The starting design was a 65-residue minibinder that laid its second strand along a strand of the target, phytanoyl-CoA dioxygenase from Actinomycetes, and its helix across the adjoining sheet.

Target sequence: MTAAALARPVRAMLGRDVCVENSFLIIKWPGAEFVVPPHQDGIDDRIELDPARAVSCWVAISDADATSGCLEVVVGSHARYLPFEPESVAGQPGRGRGLTIAHEYVTRMVFDPVPLTAGQAVLFDVRLVHRSHSNTGPMPRIGLNIRYTTPDGFRRGTPTGRSGWMPLALP

Starting sequence: GIKAGVAHVTTPRAKLDVPIFFNPTGQTPEEIRRTVDEASRGYTEVYLAQVPDAEIEFHFDDVVQ

The predicted pose of the binder on its target:
Amino acid sequence: MTAAALARPVRAMLGRDVCVENSFLIIKWPGAEFVVPPHQDGIDDRIELDPARAVSCWVAISDADATSGCLEVVVGSHARYLPFEPESVAGQPGRGRGLTIAHEYVTRMVFDPVPLTAGQAVLFDVRLVHRSHSNTGPMPRIGLNIRYTTPDGFRRGTPTGRSGWMPLALP
Amino acid sequence: GIKAGVAHVTTPRAKLDVPIFFNPTGQTPEEIRRTVDEASRGYTEVYLAQVPDAEIEFHFDDVVQ
Repeated sequence: MTAAALARPVRAMLGRDVCVENSFLIIKWPGAEFVVPPHQDGIDDRIELDPARAVSCWVAISDADATSGCLEVVVGSHARYLPFEPESVAGQPGRGRGLTIAHEYVTRMVFDPVPLTAGQAVLFDVRLVHRSHSNTGPMPRIGLNIRYTTPDGFRRGTPTGRSGWMPLALP
Repeated sequence: GIKAGVAHVTTPRAKLDVPIFFNPTGQTPEEIRRTVDEASRGYTEVYLAQVPDAEIEFHFDDVVQ
């Protein structure tokens, strides 16, 4: 689907009281090491989101494919939250600064690339396991992560920022 | 290391800070500016389609070095 059409499907999934729980931009430059390890958006050391009350979104601001570090997903991995641990290479340049899904689970996973052209978006369950590699292509890759939730969407923790966003309905 | 920025998104009812993560290496200042401008425009388009009364202010303190 296109990024301009996000409000309607998000409201269909979560209702009218939708908030942006978390949002961030990632620019992956050609030749720079920038790896996002396997993770689930709905859980970390500070929060756990109710999967019935949250949805993740990834927006391609620029083209994203397997060479430029597009999203890679484990199909069918949205059934439960998995254990996570500190990344063993945390603190190295271009490596993750935080948490990864526990190693014994990752070794059995098959990651499929989700290539998108600029302006496209994908919505997915906050339990879906995903990652992205460094950009080895010739062009910068610009991605936007958005997590939507209802105000009561936290099982544990609190919103990182302010919530209360209500997307306008599109015809 | 990884360089950072932030977008401040403000409406009459709410405020959201959007972290921007990037790690340029070997790019010229003009290449960096062009990509940052593309990211800013793309983000603005996505958010205004959902929250048309939003004001968005970008800060990329490390971009023009």

Binder P19 and F21 made backbone hydrogen bonds with target L25 and I27. The following loop gathered around target W29, and the helix covered target I142 and L144, reaching Y148. All structures and binding effects here were predicted from modelled interfaces, not measured.

## Mutant 1: K15Q+N23I

Binder K15, on the pairing strand, had no steady partner, while loop residue N23 touched target A32 and hydrogen-bonded to E33's backbone. Our model estimated that K15Q+N23I greatly diminished binding. No reliable pose emerged, perhaps because isoleucine cannot supply that hydrogen bond.

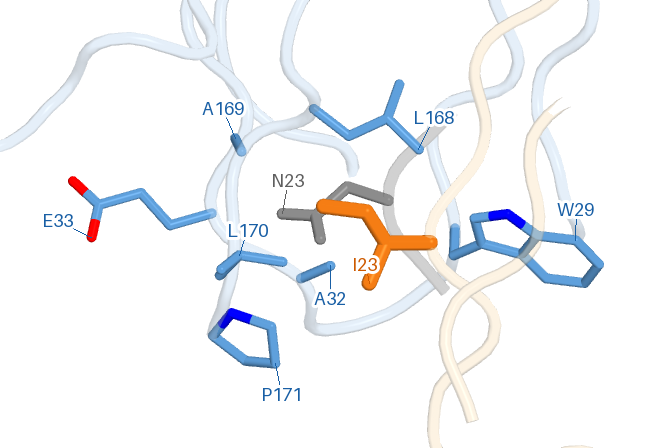
N23I near target A32 and E33, with the old side chain gray, the new one orange and target residues blue. In every panel, a dashed line is a polar contact in that particular model; a bond that most other predictions lack is treated as absent in the text.

## Mutant 2: I32V+A39S

In the helix, I32 rested on target W29, and A39 on target I142. There was reason to expect weaker binding from I32V+A39S. Both contacts survived, but a shorter side chain and a polar hydroxyl probably suited this greasy surface less well.

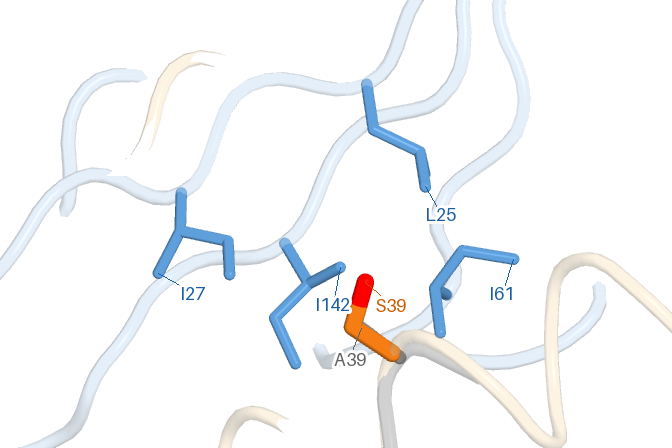
A39S beside target L25, I27 and I142.

## Mutant 3: V9R+Q50H

First-strand V9 had no lasting contact; helix residue Q50 touched target L6 and hydrogen-bonded to Y148. The sequence containing V9R+Q50H was predicted to bind far more loosely. H50 kept the hydrogen bond and met target L170, while R9 grazed target A169. The pose shifted and binder I2 left target F34, suggesting a disturbed fit.

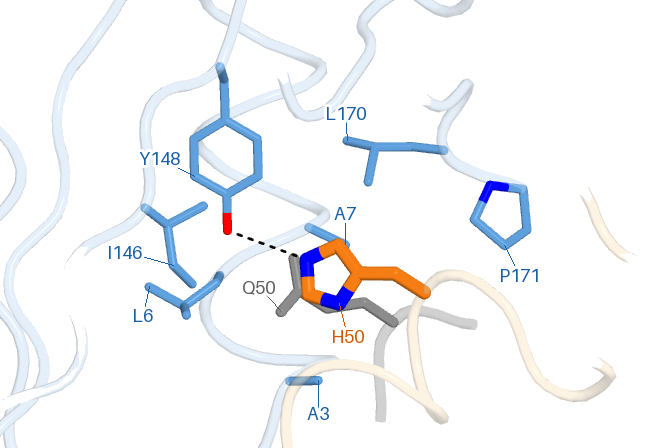
Q50H among target L6, Y148 and L170.

## Mutant 4: V18R+Y43Q

Strand residue V18 lay against target S23 and F24, and helix residue Y43 against target L25 and L144. What V18R+Y43Q did, in the model, was sharply reduce binding. The binder could not be placed confidently, plausibly because both edits put polar groups on a hydrophobic patch.

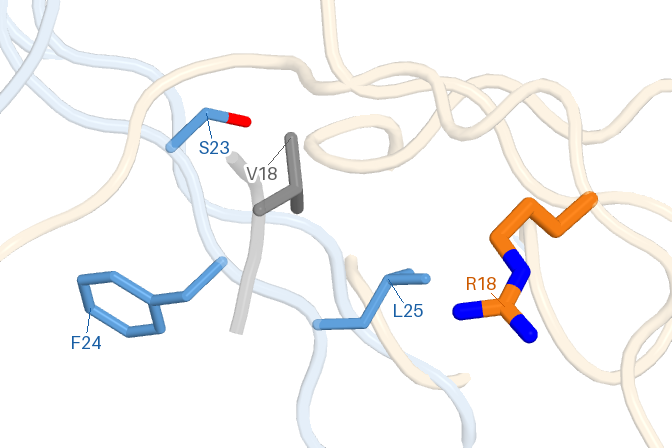
V18R overlaid on the working design's pose, by target S23, F24 and L25.

## Mutant 5: L16D+A54S

Strand residue L16 brushed target V20, S23, R162 and W165; loop residue A54 had no regular partner. Our model estimated that L16D+A54S severely diminished binding. The pose became uncertain, possibly reflecting the cost of partly burying aspartate.

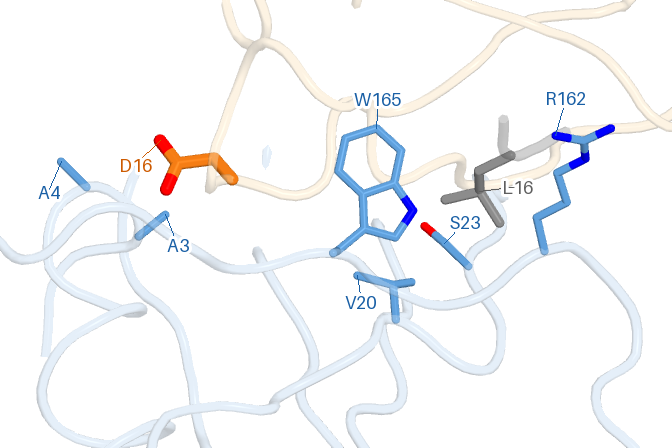
L16D overlaid on the working design's pose, near target V20, R162 and W165.

## Mutant 6: A39L+Q50Y

Along the helix, A39 met target I142, and Q50 met target L6 and Y148. There was reason to expect much weaker binding with A39L+Q50Y. No dependable pose remained. Either larger side chain might have fitted poorly, and their effects could not be separated.

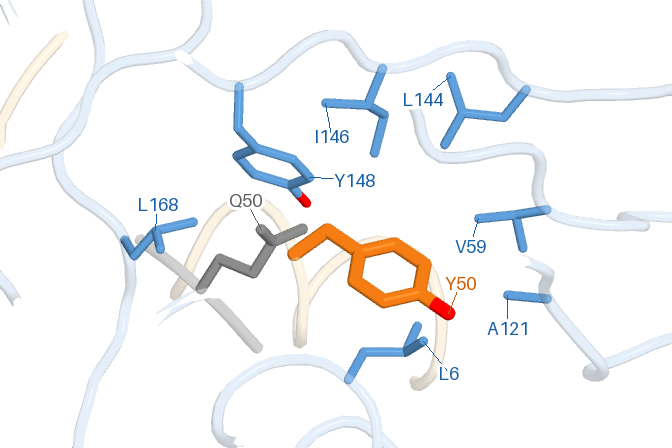
Q50Y near target L6, I146 and Y148.

## Mutant 7: L16P+V51L

Binder L16 skimmed the surface around target V20, and loop residue V51 made no consistent contact. The sequence containing L16P+V51L bound far more loosely in the model. Its placement was unresolved; proline, lacking a backbone NH, may have disrupted the pairing strand.

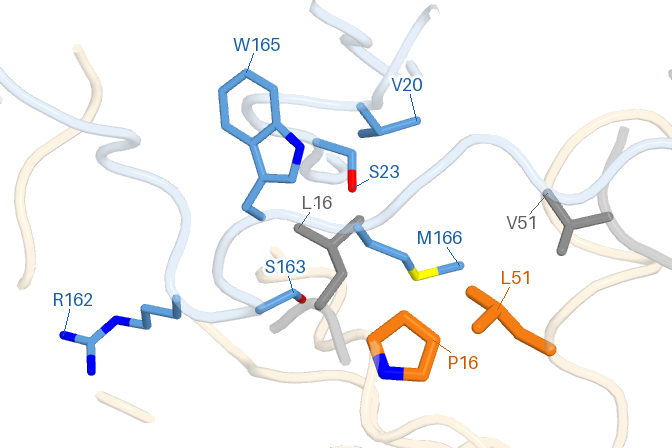
L16P+V51L near target V20, W165 and M166.

## Mutant 8: K15E+P19E

Binder K15 was essentially free, whereas P19 touched target F24 and paired with L25. What K15E+P19E did, basically, was leave predicted binding about where it was, so neither edit was kept. E19 retained the backbone bond but lost the packing, perhaps offset by a new backbone hydrogen bond between E15 and target S163.

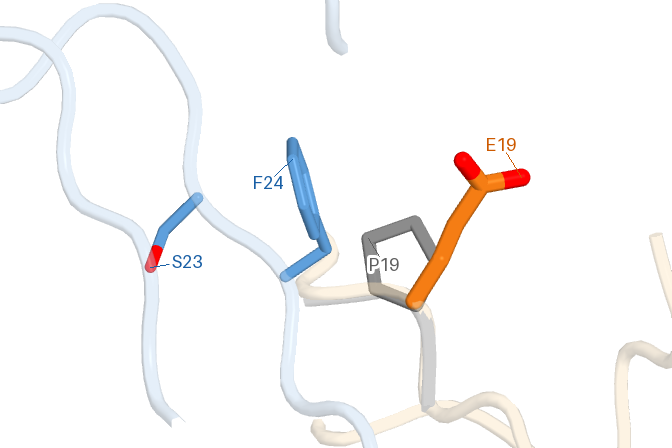
P19E beside target S23 and F24.

## Mutant 9: E31L+Q50V

Helix residue E31 only grazed target W29, while Q50 engaged target L6 and Y148. Our model estimated that E31L+Q50V diminished binding. L31 settled against target W29 and V50 against target L168, apparently too little to repay the lost hydrogen bonds to target Y148 and, from binder N23, to E33.

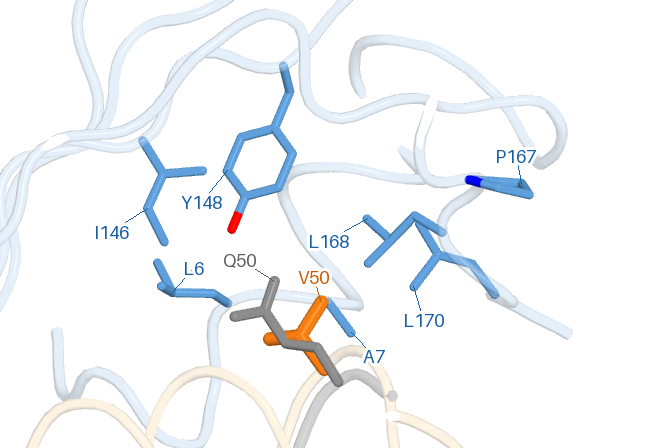
Q50V near target Y148 and L168.

## Mutant 10: V18R+G42L

Binder V18 sat on target S23 and F24, and helix residue G42 scarcely reached target I61. We had reason to expect far weaker binding from V18R+G42L. R18 hydrogen-bonded to target N22 and S23, and L42 leaned on target I61. However, binder P19 lost its backbone bond to target L25, so the gains probably came at the expense of strand pairing.

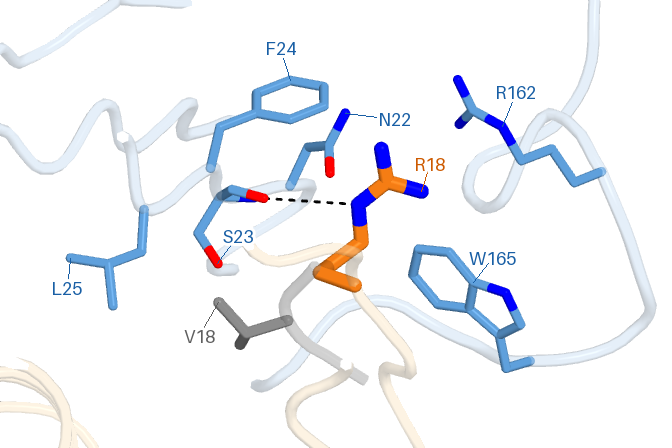
V18R beside target N22, S23 and F24.

## Mutant 11: V9Y+N23F

Binder V9 lacked a stable contact, while N23 tied the loop to target A32 and E33. The sequence containing V9Y+N23F was predicted to bind much more loosely. It found no convincing pose, again hinting that asparagine's hydrogen bond mattered.

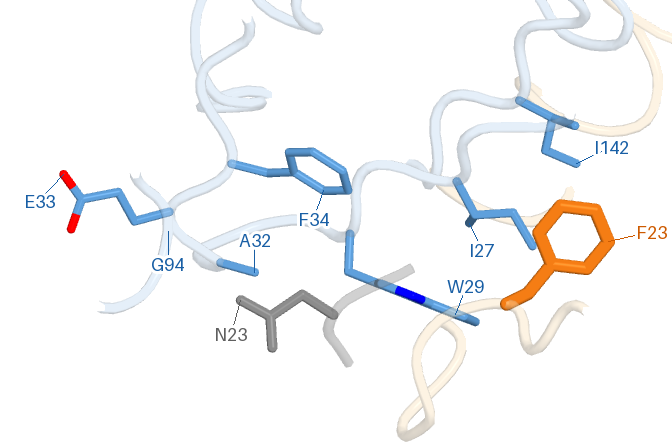
N23F overlaid on the working design's pose, near target A32, E33 and F34.

## Mutant 12: Q27D+P52F

Loop residue Q27 touched target W29 and hydrogen-bonded to P30's backbone; P52, beyond the helix, had no steady partner. What Q27D+P52F did was cut predicted binding sharply. The pose was undetermined, possibly because aspartate is shorter and cannot donate that hydrogen bond.

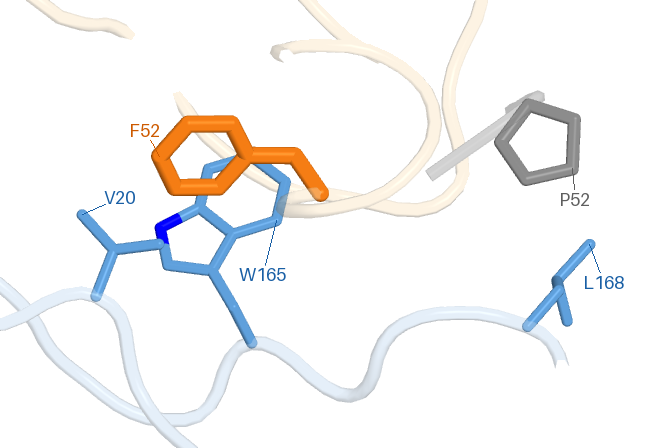
P52F overlaid on the working design's pose, near target V20, W165 and L168.

## Mutant 13: F22V+T25D

Strand residue F22 covered target I27 and W29, and loop residue T25 touched target G31 and A32. Our model estimated that F22V+T25D diminished binding. V22 held only target I27, and D25 just brushed target A32. Losing the tryptophan contact may have been the cost.

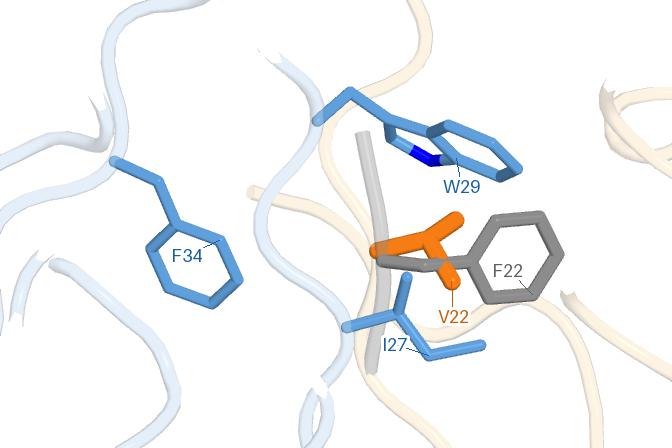
F22V beside target I27, W29 and F34.

## Mutant 14: F22A+T25D

These edits again replaced F22, against target I27 and W29, and T25, against target G31 and A32. There was reason to expect stronger binding from F22A+T25D, which became the working design. A22 kept target W29, and D25 again brushed target A32. With T25D shared, the advantage over the previous mutant belonged to alanine, which perhaps fitted beside the tryptophan better than branched valine.

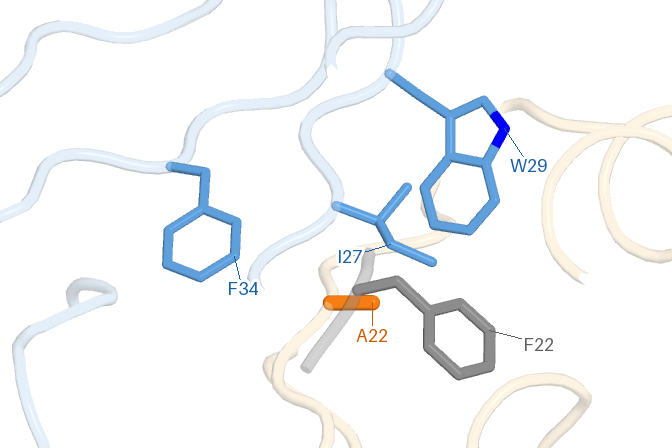
F22A beside target I27, W29 and F34.

## Mutant 15: A22Q+A39D

Binder A22 now touched target W29, and A39 still met target I142. The sequence containing A22Q+A39D was computed to bind far more loosely. No trustworthy pose resulted; a carboxylate facing hydrophobic sheet residues seemed a likely cause.

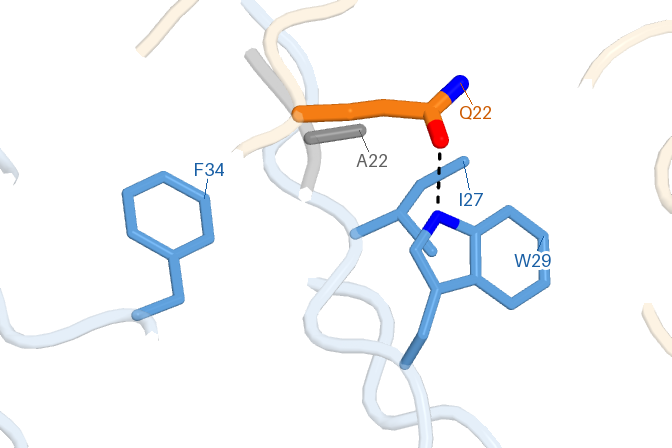
A22Q near target I27, W29 and F34.

## Mutant 16: K15V+V36L

In the working design, K15 grazed target G164 and W165, and helix residue V36 had no persistent contact. What K15V+V36L did was greatly boost predicted binding, and both edits were carried forward. V15 met target R162, L36 lightly touched target I27 and W29, and binder A39 gained target L25 and I27. Valine's preference for strands and leucine's longer reach may together have seated the binder better.

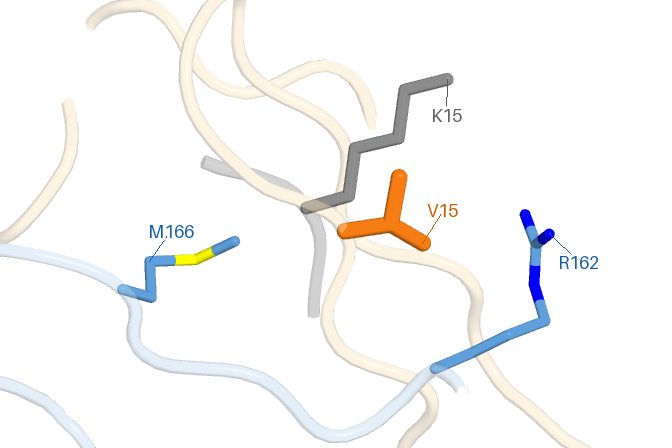
K15V near target R162 and M166.

## Mutant 17: A39M+Y43F

Binder A39 now contacted target L25, I27 and I142, with Y43 alongside on target L25 and L144. Our model estimated that A39M+Y43F boosted binding, and the pair joined the working design. Both kept their partners, while binder V18 gained target L25 and binder T35 gained target I27. Flexible methionine probably filled spare room, and phenylalanine may have avoided burying a hydroxyl.

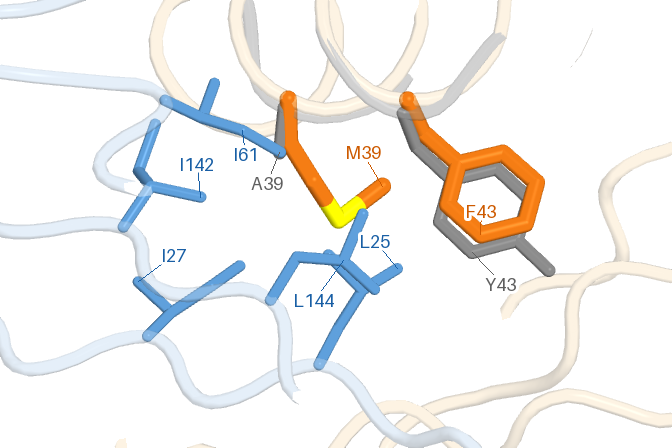
A39M+Y43F by target L25, I27, I142 and L144.

## Mutant 18: P24L+V46M

Loop residue P24 rested on target W29, and helix residue V46 on target L144. There was reason to expect weaker binding from P24L+V46M. Both contacts persisted and M46 added target A3 and I146, so the contacts did not explain the decline. Removing proline may have loosened the loop.

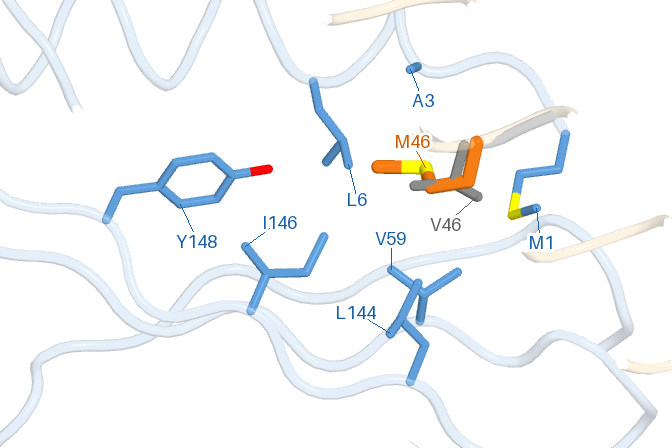
V46M near target A3, L144 and I146.

## What the target wants

The best design was mutant 17, carrying K15V+F22A+T25D+V36L+A39M+Y43F. It had a confidently modelled interface and was predicted to bind far better than the start.

Final sequence: GIKAGVAHVTTPRAVLDVPIFANPDGQTPEEIRRTLDEMSRGFTEVYLAQVPDAEIEFHFDDVVQ

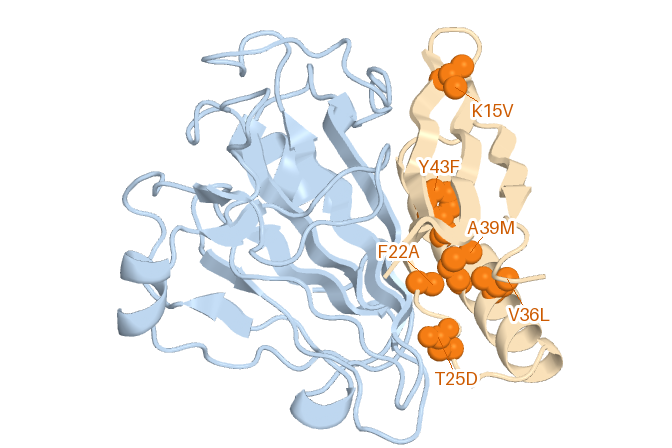
The final complex, with the target pale blue, the binder pale orange and side chains that differ from the start as orange spheres.

The predictions favored a binder strand paired through P19 and F21 with target L25 and I27, supported by hydrophobic L16 and V18. Around target W29, they favored a small alanine at binder position 22, proline at 24, and amides at 23 and 27 to bond with the target's backbone. On the helix, they favored nonpolar M39 and F43 over the sheet, L36 in combination with the strand's V15, and Q50 hydrogen-bonded to target Y148.

The changes to avoid, judging only from paired edits, were polar side chains at binder positions 18, 39 and 43, aspartate or proline at 16, and replacement of N23, Q27 or Q50. Extra contacts did not raise predicted binding when they came at the cost of existing hydrogen bonds.